# Side-chain substitutions in a minibinder against a Chromobacterium hydrolase

The target was an alpha/beta fold hydrolase from Chromobacterium, and the binder a 73-residue miniprotein. All structures and binding changes described here are computational predictions, not experimental observations.

Target sequence: MAYYIHQNRRLYYLDHGSGPAVLLLHGVCNSGRAWLPQLEALSSAGYRVIAPDFAGHGASARLSAPLGVPRLAADCVALLDHLQLAQAHIVGLSLGGMAAQQLALDAPARVRSLTVACSFPSTASDEAKQMLAAWTQTLREPDGPLKRLEQSWPRNLNAAFRASPAGQTLYWQWHAQVAQAHGESQAWVCEGLADYHLAGRLAAIAAPALYLAGECDEVSPPALGQWMAAQVPGARFETLPGAAHVANVDSADIFNAALLAFLRQH

Starting binder sequence: MKRYEGFTGEELAEEVRRRLERFKRRYPEDKINNRMLSFQVALLPEIIGSGEEIPRSLAADLLRRIERLERER

Modelled complex:
């Protein structure tokens, strides 16, 4: 079954393979399908891959009010309950990394291991709020999600991938998906990020943790992932050579290798 | 980035702020970069208390990016 209900919202998820569960959490304005480059690598290695669409994204229910990161994390706990999973490996990129860290703090017993890619310790500064307000305004315009794709594509993915046949194909696949996206719902998610601040709480994360950064990431510079890892007891930090912000896509092979090496140890 | 090797993390952070304000005055139309850089620079005070090495790395990365954007103009 590809849907579950939490707090009167119907939420979509991909569920593929068998074995220990890995929950993959996508970035803003994307969906669980952003994890397709991981699907075969993880399932062939004996993992069950679960990739939800956050509320307001993909095939999940639309929003009519802001939804903060703690509620996105609670939706993930409800998914684990729905699937009758006591624990899962939690992997998140960008927004998904923020939700993954929140989940590891709020429900540590449910987290077998934590992987945080290309993410942030805080989006609560006045400067972050100004940036989020600009994204919100764009998303509410006619064709807002498409405008967002055009603005983010060259920044989020490295040039070699964007020039490749796979990158050209993916651009149009994402274009078709975002053409049907509900811009107002994604704007509500962006507004909910204004209160996200975990910088002082990361030391309480008890799960074994891996932090990944794209060497060329101009959205979340590698030093941020390095800093977050330094706050988490025993966490490891790796930089993915050549990778930009959506490193699981533009550098899938080295992303998959780093992730699998970590998952096998936990 | 040899010219910044002797800088403390705090000196680098101040240099990043100065260079960002200059970039914003020169290229006010580059709203996406101005907002993204402003957000990233604002994280420096939040992480400086973690020691000096990691804040220095962030500041250096941001300076290199501002300099590249200036050259590309």
């Amino acid at each position: 079954m590809a849907y579950y209900i939490h707090q009167n919202r119907r939420l979509y998820y991909l569920d593929h393979g068998s074995g220990p569960a890995v929950l993959l959490l996508h970035g803003v304005c994307n969906s669980g399908r952003a994890w397709l480059p991981q699907l075969e690598a993880l399932s062939s290695a004996g993992y069950r891959v679960i990739a939800p669409d956050f509320a307001g994204h993909g095939a999940s229910a639309r929003l009519s009010a802001p939804l903060g990161v703690p509620r996105l994390a609670a939706d993930c706990v409800a998914l684990l309950d729905h699937l009758q999973l006591a624990q899962a490996h939690i992997v998140g990129l960008s927004l998904g990394g923020m939700a993954a860290q929140q989940l590891a703090l709020d429900a540590p017993a449910r987290v077998r291991s934590l992987t945080v890619a290309c993410s942030f310790p805080s989006t609560a500064s006045d400067e972050a709020k100004q940036m989020l307000a600009a994204w919100t305004q764009t998303l509410r315009e006619p064709d807002g999600p498409l405008k967002r794709l055009e603005q983010s594509w060259p920044r989020n993915l490295n040039a070699a991938f964007r020039a490749s046949p796979a990158g050209q194909t993916l651009y149009w696949q994402w274009h078709a998906q975002v053409a049907q996206a509900h811009g107002e719902s994604q704007a509500w998610v962006c507004e909910g990020l204004a209160d996200y601040h975990l910088a002082g709480r990361l030391a309480a994360i008890a799960a074994p943790a891996l932090y990944l950064a794209g060497e060329c990431d101009e959205v979340s510079p590698p030093a941020l992932g390095q800093w977050m890892a330094a706050q988490v007891p025993g966490a490891r930090f790796e930089t993915l050579p050549g990778a930009a912000h959506v490193a699981n896509v533009d550098s899938a092979d080295i992303f998959n290798a780093a992730l699998l090496a970590f998952l096998r140890q936990h | 980035m040899k010219r910044y090797e002797g800088f403390t993390g705090e000196e680098l952070a101040e240099e990043v702020r100065r260079r960002l304000e200059r970039f914003k005055r020169r290229y006010p139309e580059d709203k996406i970069n101005n907002r993204m850089l402003s957000f990233q620079v604002a994280l420096l005070p939040e992480i400086i208390g973690s020691g000096e090495e990691i804040p220095r790395s962030l500041a250096a990365d941001l300076l290199r990016r501002i300099e590249r954007l200036e050259r590309e103009r």

Residues numbered above 100 below belong to the target, and the others to the binder. The starting design leaned on its second and third helices. From helix 2, F39 nestled among F120, T123, A128 and M131, Q40 hydrogen-bonded to the backbone of E218 and V219, and L43 touched L224. I47, S50 and, from helix 3, I54 gathered around W227, while R65 and R68 engaged E218.

Each mutant was built from, and compared with, the best design so far, called the incumbent.

## S38G+I54L

This mutant was predicted to bind more weakly than the starting design. Glycine gave up most of the contact with E127, and L54 kept Q226 and W227 but lost A223. Either the thinner packing or glycine's poor helix propensity could have been responsible.

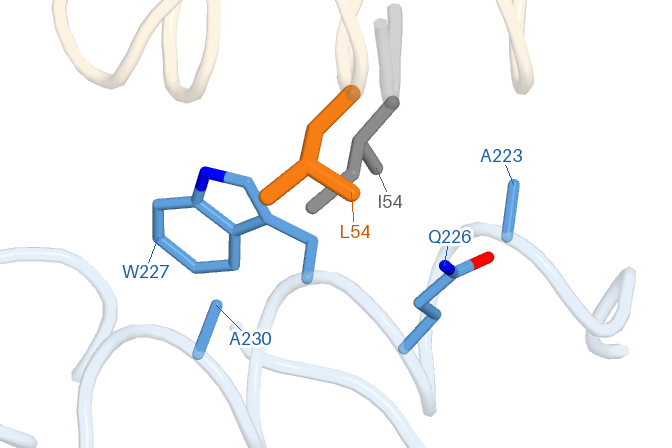
I54L beside A223, Q226, W227 and A230, with the old side chain gray, the new one orange and target residues blue. Here and below, any dashes link polar atoms that lie close in one sampled model; only those that persist from model to model count as bonds in the text.

## I32E

Carrying I32E, the binder was essentially unchanged in predicted binding. Isoleucine had rested against Q151, whereas glutamate only grazed Q151 and R155, forming no salt bridge. I54 also lost touch with A223. The starting design remained the incumbent.

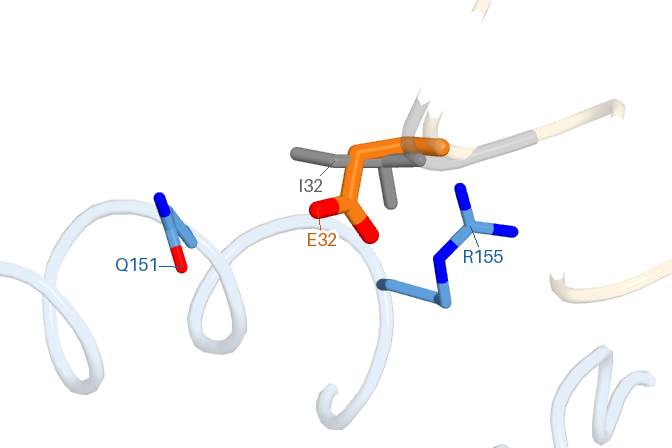
I32E with target residues Q151 and R155.

## I47E+L58E

These substitutions strongly disfavored binding in the model. I47 had lain against W227, and L58 against P221 and A223, but the mutant could not be placed reliably on the target. Burying carboxylates against such nonpolar surfaces would probably be costly.

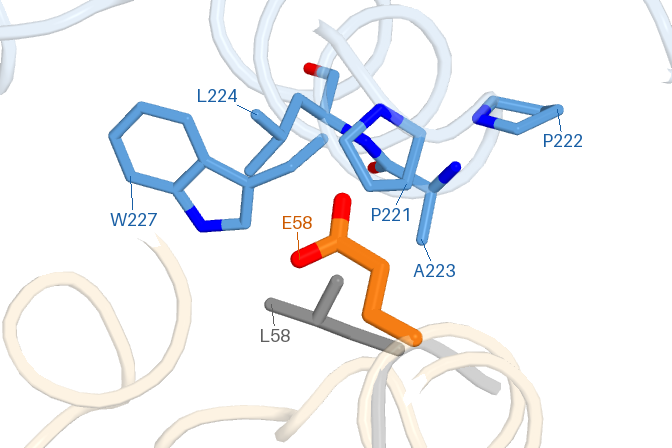
L58E laid onto the earlier pose, near P221, A223, L224 and W227.

## I47L

The computed consequence of I47L was a gain in binding. Leucine preserved the packing against W227, and its backbone now hydrogen-bonded to that residue. Moving the branch away from the β-carbon may have let the helix settle more comfortably against the indole. This mutant became the incumbent.

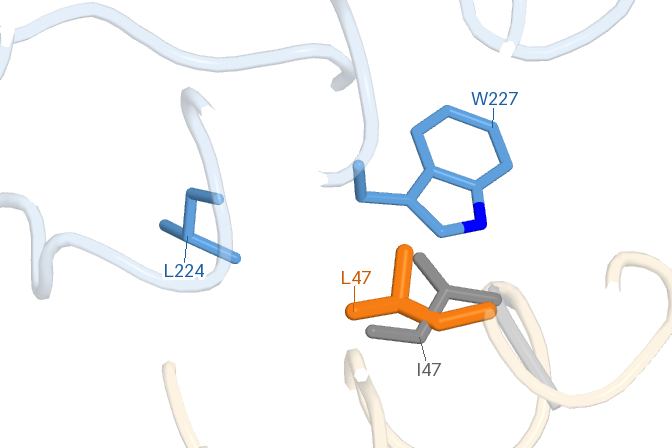
I47L with target residues L224 and W227.

## F39N+L58F

Following F39N+L58F, the binder was expected to hold the target less tightly. N39 hydrogen-bonded to the backbone of A128 but no longer reached F120 or T123. F58 added contact with L224, while L47 lost its hydrogen bond. Removing the ring from position 39 plausibly outweighed the new contacts, although neither substitution was tested alone.

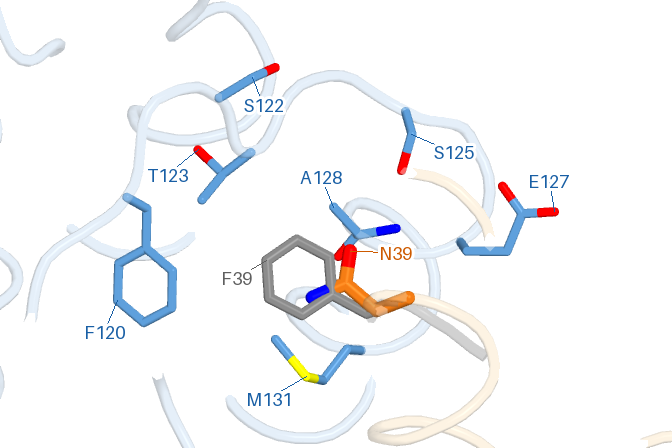
F39N among F120, T123, E127, A128 and M131.

## M36Q+L47V

Applied to the incumbent, this pair sharply reduced predicted binding. Q36 traded methionine's packing on M131 and V219 for a hydrogen bond to the backbone of E218. The shorter V47 still touched W227, but without the backbone bond. Both changes plausibly loosened the fit.

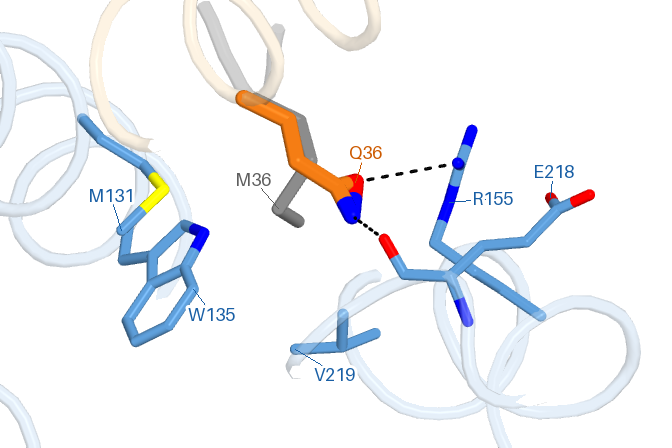
M36Q near M131, R155, E218 and V219.

## E46S+I54V

Against the incumbent, this mutant was modelled as a much weaker binder. Position 46 made only glancing contacts before and after. V54, however, had no stable hold where isoleucine had spanned A223, Q226 and W227, and the L47 hydrogen bond vanished. The shortening at position 54 was the likelier cause.

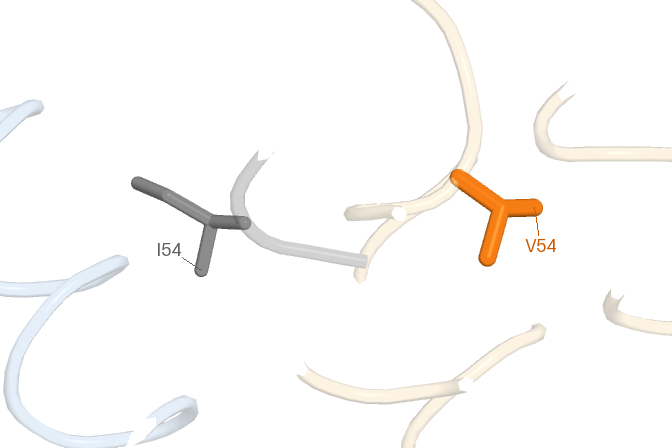
I54V with the old binder laid onto the new pose and no target residue close enough to draw.

## I32E+S57M

With these substitutions, the binder improved in predicted binding. E32 exchanged packing on Q151 for a salt bridge with R148. M57 lay against Q226, where serine had merely brushed A223, and P55 came onto W227. The earlier neutrality of I32E suggested a role for methionine, but that test lacked both L47 and the salt bridge, so the credit could not be divided. This mutant, retaining I47L, became the incumbent.

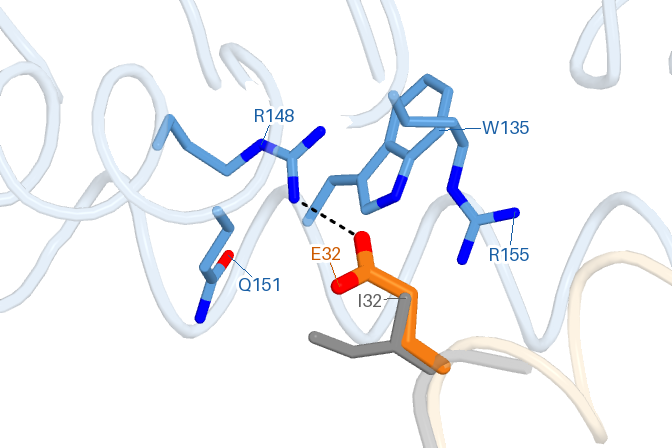
I32E near W135, R148, Q151 and R155.

## S50N+M57T

This pair disfavored binding in the prediction. N50 touched W227 without making serine's hydrogen bond, and T57 withdrew from Q226, scarcely reaching A223. Either loss could have contributed.

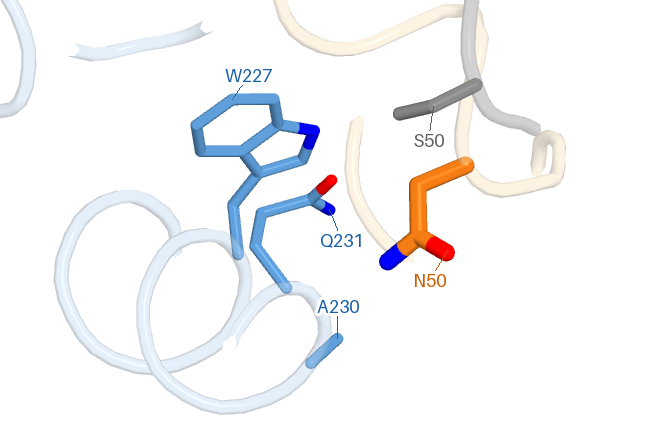
S50N beside W227, A230 and Q231.

## A42E+R65P

The modelled result was a large loss of binding. Where alanine had fitted against E127, E42 brought a like charge. P65 still touched E218 but lost the hydrogen bond to its backbone, and proline tends to distort helices. The bonds from E46 to H197 and from L47 to W227 also disappeared.

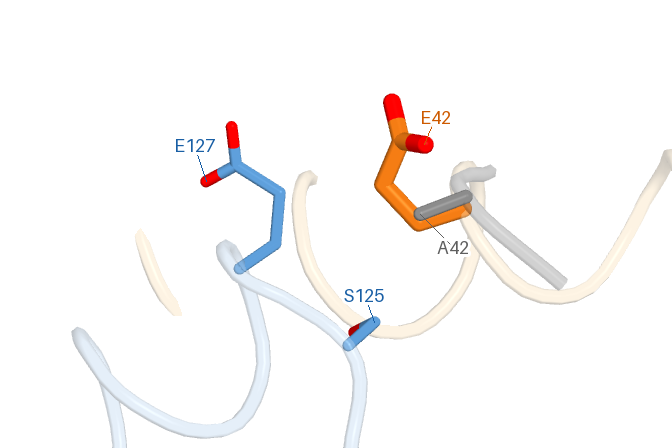
A42E with target residues S125 and E127.

## D61Q

After D61Q, the binder was expected to bind about as tightly as the incumbent. Aspartate had hardly reached P221, while glutamine packed against P221 and A223 and hydrogen-bonded to the A223 backbone. R65 drew close to the like-charged R155, perhaps offsetting these additions. The substitution was not kept.

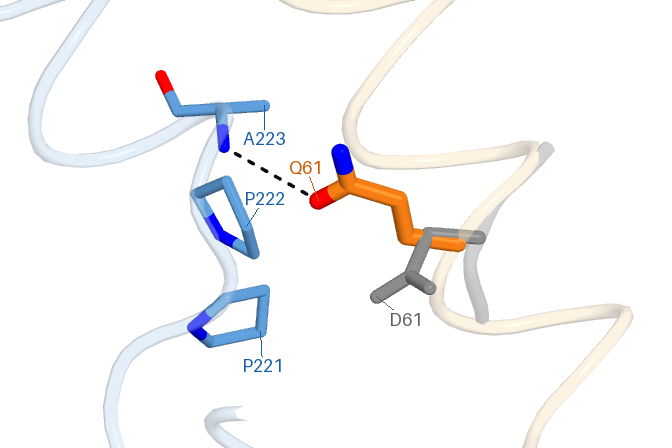
D61Q beside P221, P222 and A223.

## I54N+R65M

Applied together, these substitutions greatly weakened computed binding. N54 retained only W227 among isoleucine's partners, and M65 touched E218 without hydrogen-bonding. E46 and L47 lost their hydrogen bonds and P55 left W227, suggesting a disturbance beyond the substituted positions.

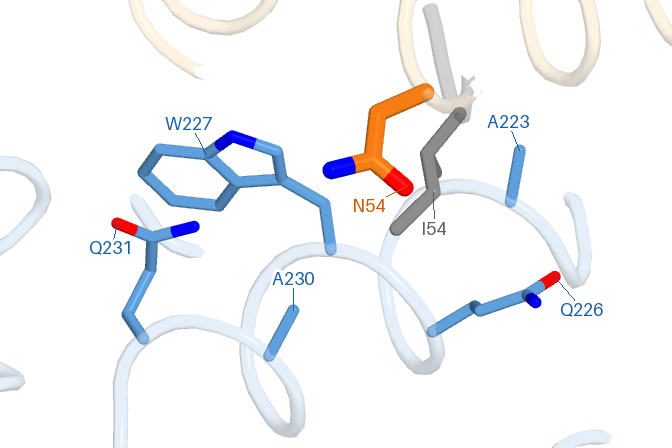
I54N near A223, Q226 and W227.

## L43V

The L43V mutant was predicted to bind more weakly than the incumbent. Valine still touched L224, but F39 lost T123, and the E46 and L47 hydrogen bonds were gone. The shorter, β-branched side chain may have altered how helix 2 was seated.

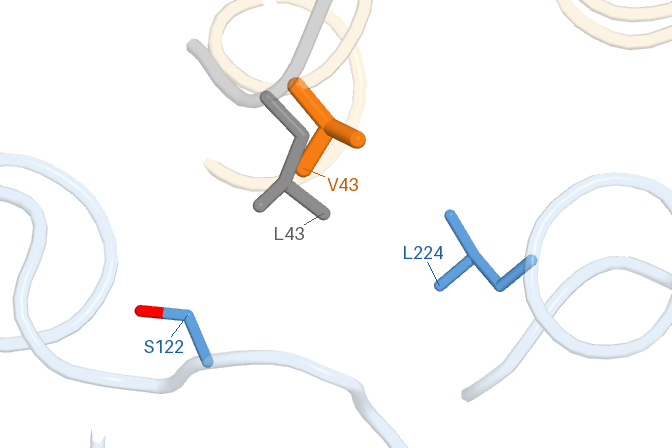
L43V with target residues S122 and L224.

## P45E

Carrying P45E, the binder showed little change in modelled binding. Proline had made no lasting contact, and glutamate lay near the like-charged E127. L47 lost its hydrogen bond, but R17 formed a salt bridge with E127 and L43 reached P121 and S122. These effects may have cancelled, and the incumbent stood.

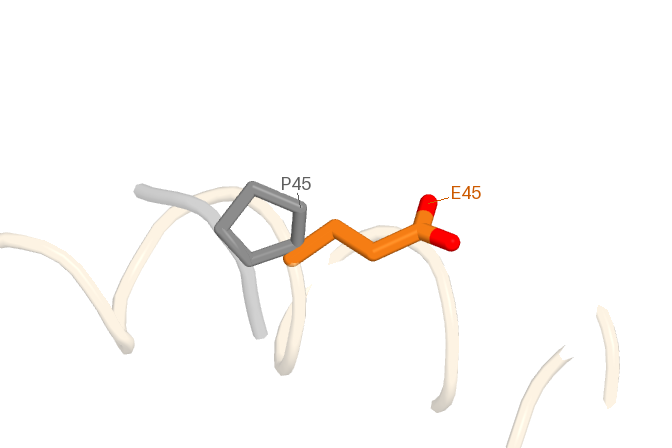
P45E, with no target residue close enough to draw.

## R35Q+D61Q

This pair had a neutral influence on predicted binding and was not kept. Q35 retained M131 but released A134, while Q61 again bonded to the A223 backbone. Since D61Q alone had been neutral, arginine at position 35 appeared dispensable.

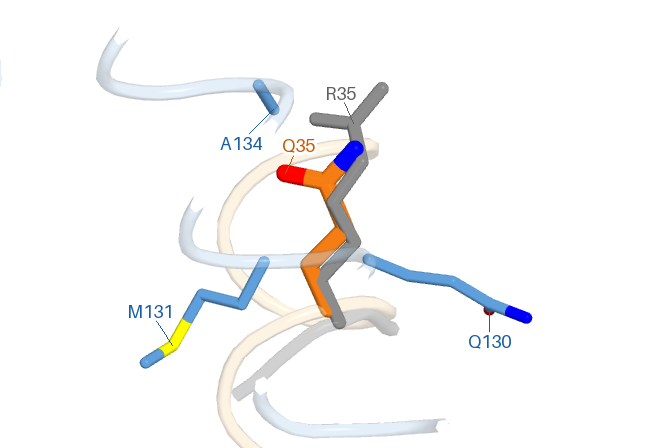
R35Q beside Q130, M131 and A134.

## Q40F+L47M

The computed consequence was no appreciable difference in binding. F40 replaced glutamine's hydrogen bonds with packing on V219 and P221. M47 kept leucine's interactions with W227 and added L224. Elsewhere, the E32 salt bridge broke and M36 shifted from M131 and V219 to R155. New packing may have balanced these losses, and the incumbent stayed.

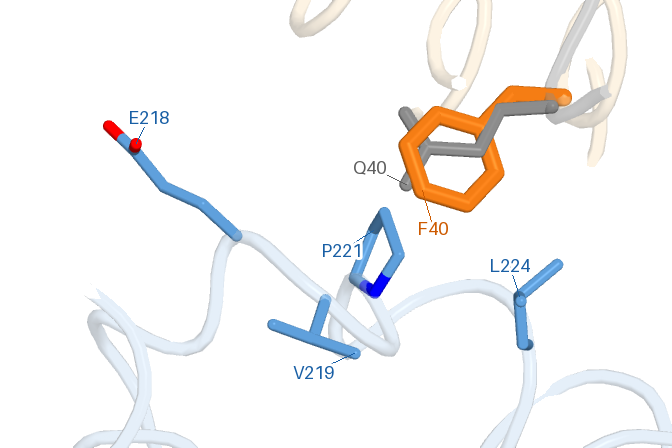
Q40F among E218, V219, P221 and L224.

## M36I+R65E

Following these substitutions, the binder was expected to bind far less tightly. No dependable pose emerged, so the fate of M36's packing on M131 and V219 and of R65's bond to E218 was unknown. Glutamate could have repelled E218, and isoleucine may have lacked methionine's flexible reach.

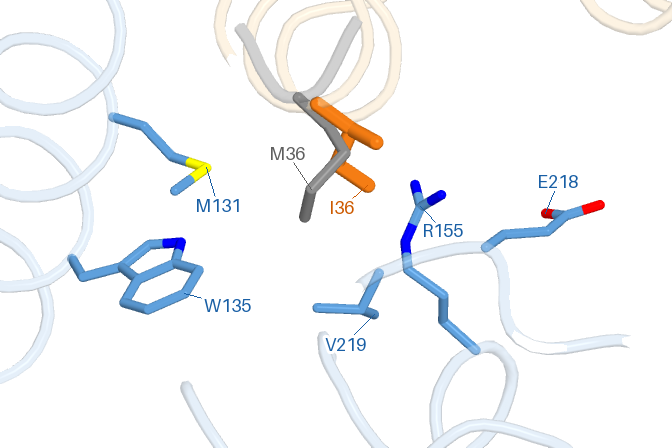
M36I laid onto the earlier pose, near M131, W135, R155, E218 and V219.

## Q40R

Applied to the incumbent, Q40R strongly disfavored predicted binding. Arginine kept the backbone bond to E218 and the contact with P221 but lost the bond to V219. The E46 and L47 hydrogen bonds and the P55 contact also disappeared. Because phenylalanine had been tolerated here alongside L47M, arginine's length and charge seemed likelier culprits than the missing V219 bond.

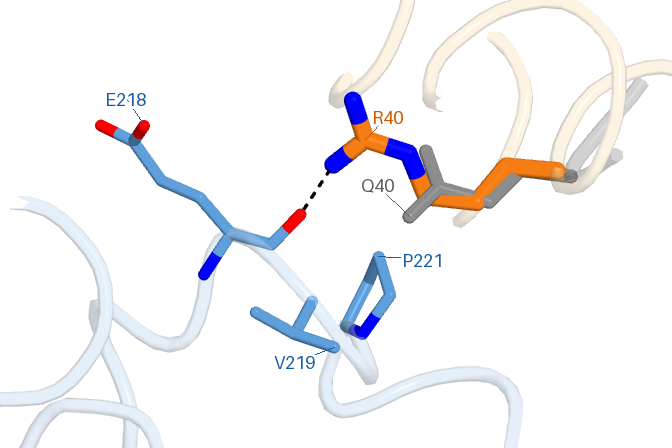
Q40R beside E218, V219 and P221.

## The final design and what the target wants

The best design carried I32E+I47L+S57M. It had a confidently modelled interface and was predicted to bind better than the starting design.

Final binder sequence: MKRYEGFTGEELAEEVRRRLERFKRRYPEDKENNRMLSFQVALLPELIGSGEEIPRMLAADLLRRIERLERER

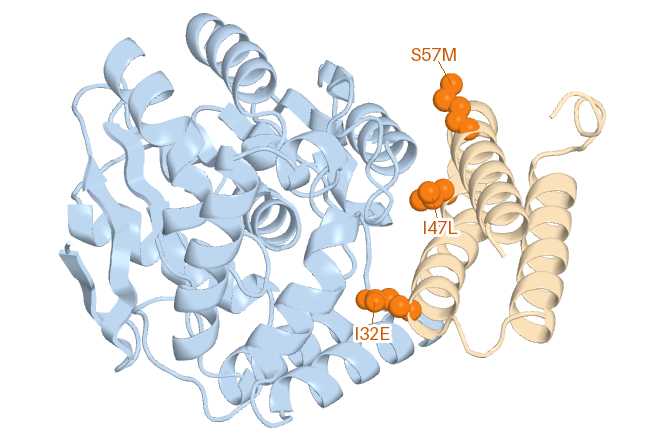
The final complex, with the target pale blue, the binder pale orange and side chains that differ from the start as orange spheres.

The predictions favored close nonpolar packing on the target surface from P221 to W227. The clearest preferences, each isolated by a single substitution, were leucine over isoleucine at binder position 47 and leucine over valine at 43. Paired substitutions further supported I54 and L58 on this surface, M57 against Q226, a small hydrogen-bonding serine at 50, and the aromatic F39 and flexible M36 around M131.

Among polar residues, the predictions favored keeping R65 near E218, although it was never changed alone. R68 and N33 paired with E218 and R155 but went untested. Glutamine suited position 40, and glutamate at 32 could pair with R148. Positions 35, 45 and 61 tolerated the changes tried without predicted benefit.

The changes to avoid, on this computed evidence, were arginine at 40, shorter side chains at 43, 47 or 54, carboxylates on the nonpolar patch, and acidic residues pressed against E127 or E218. An added hydrogen bond did not by itself signal better predicted binding, especially when it came at the expense of packing.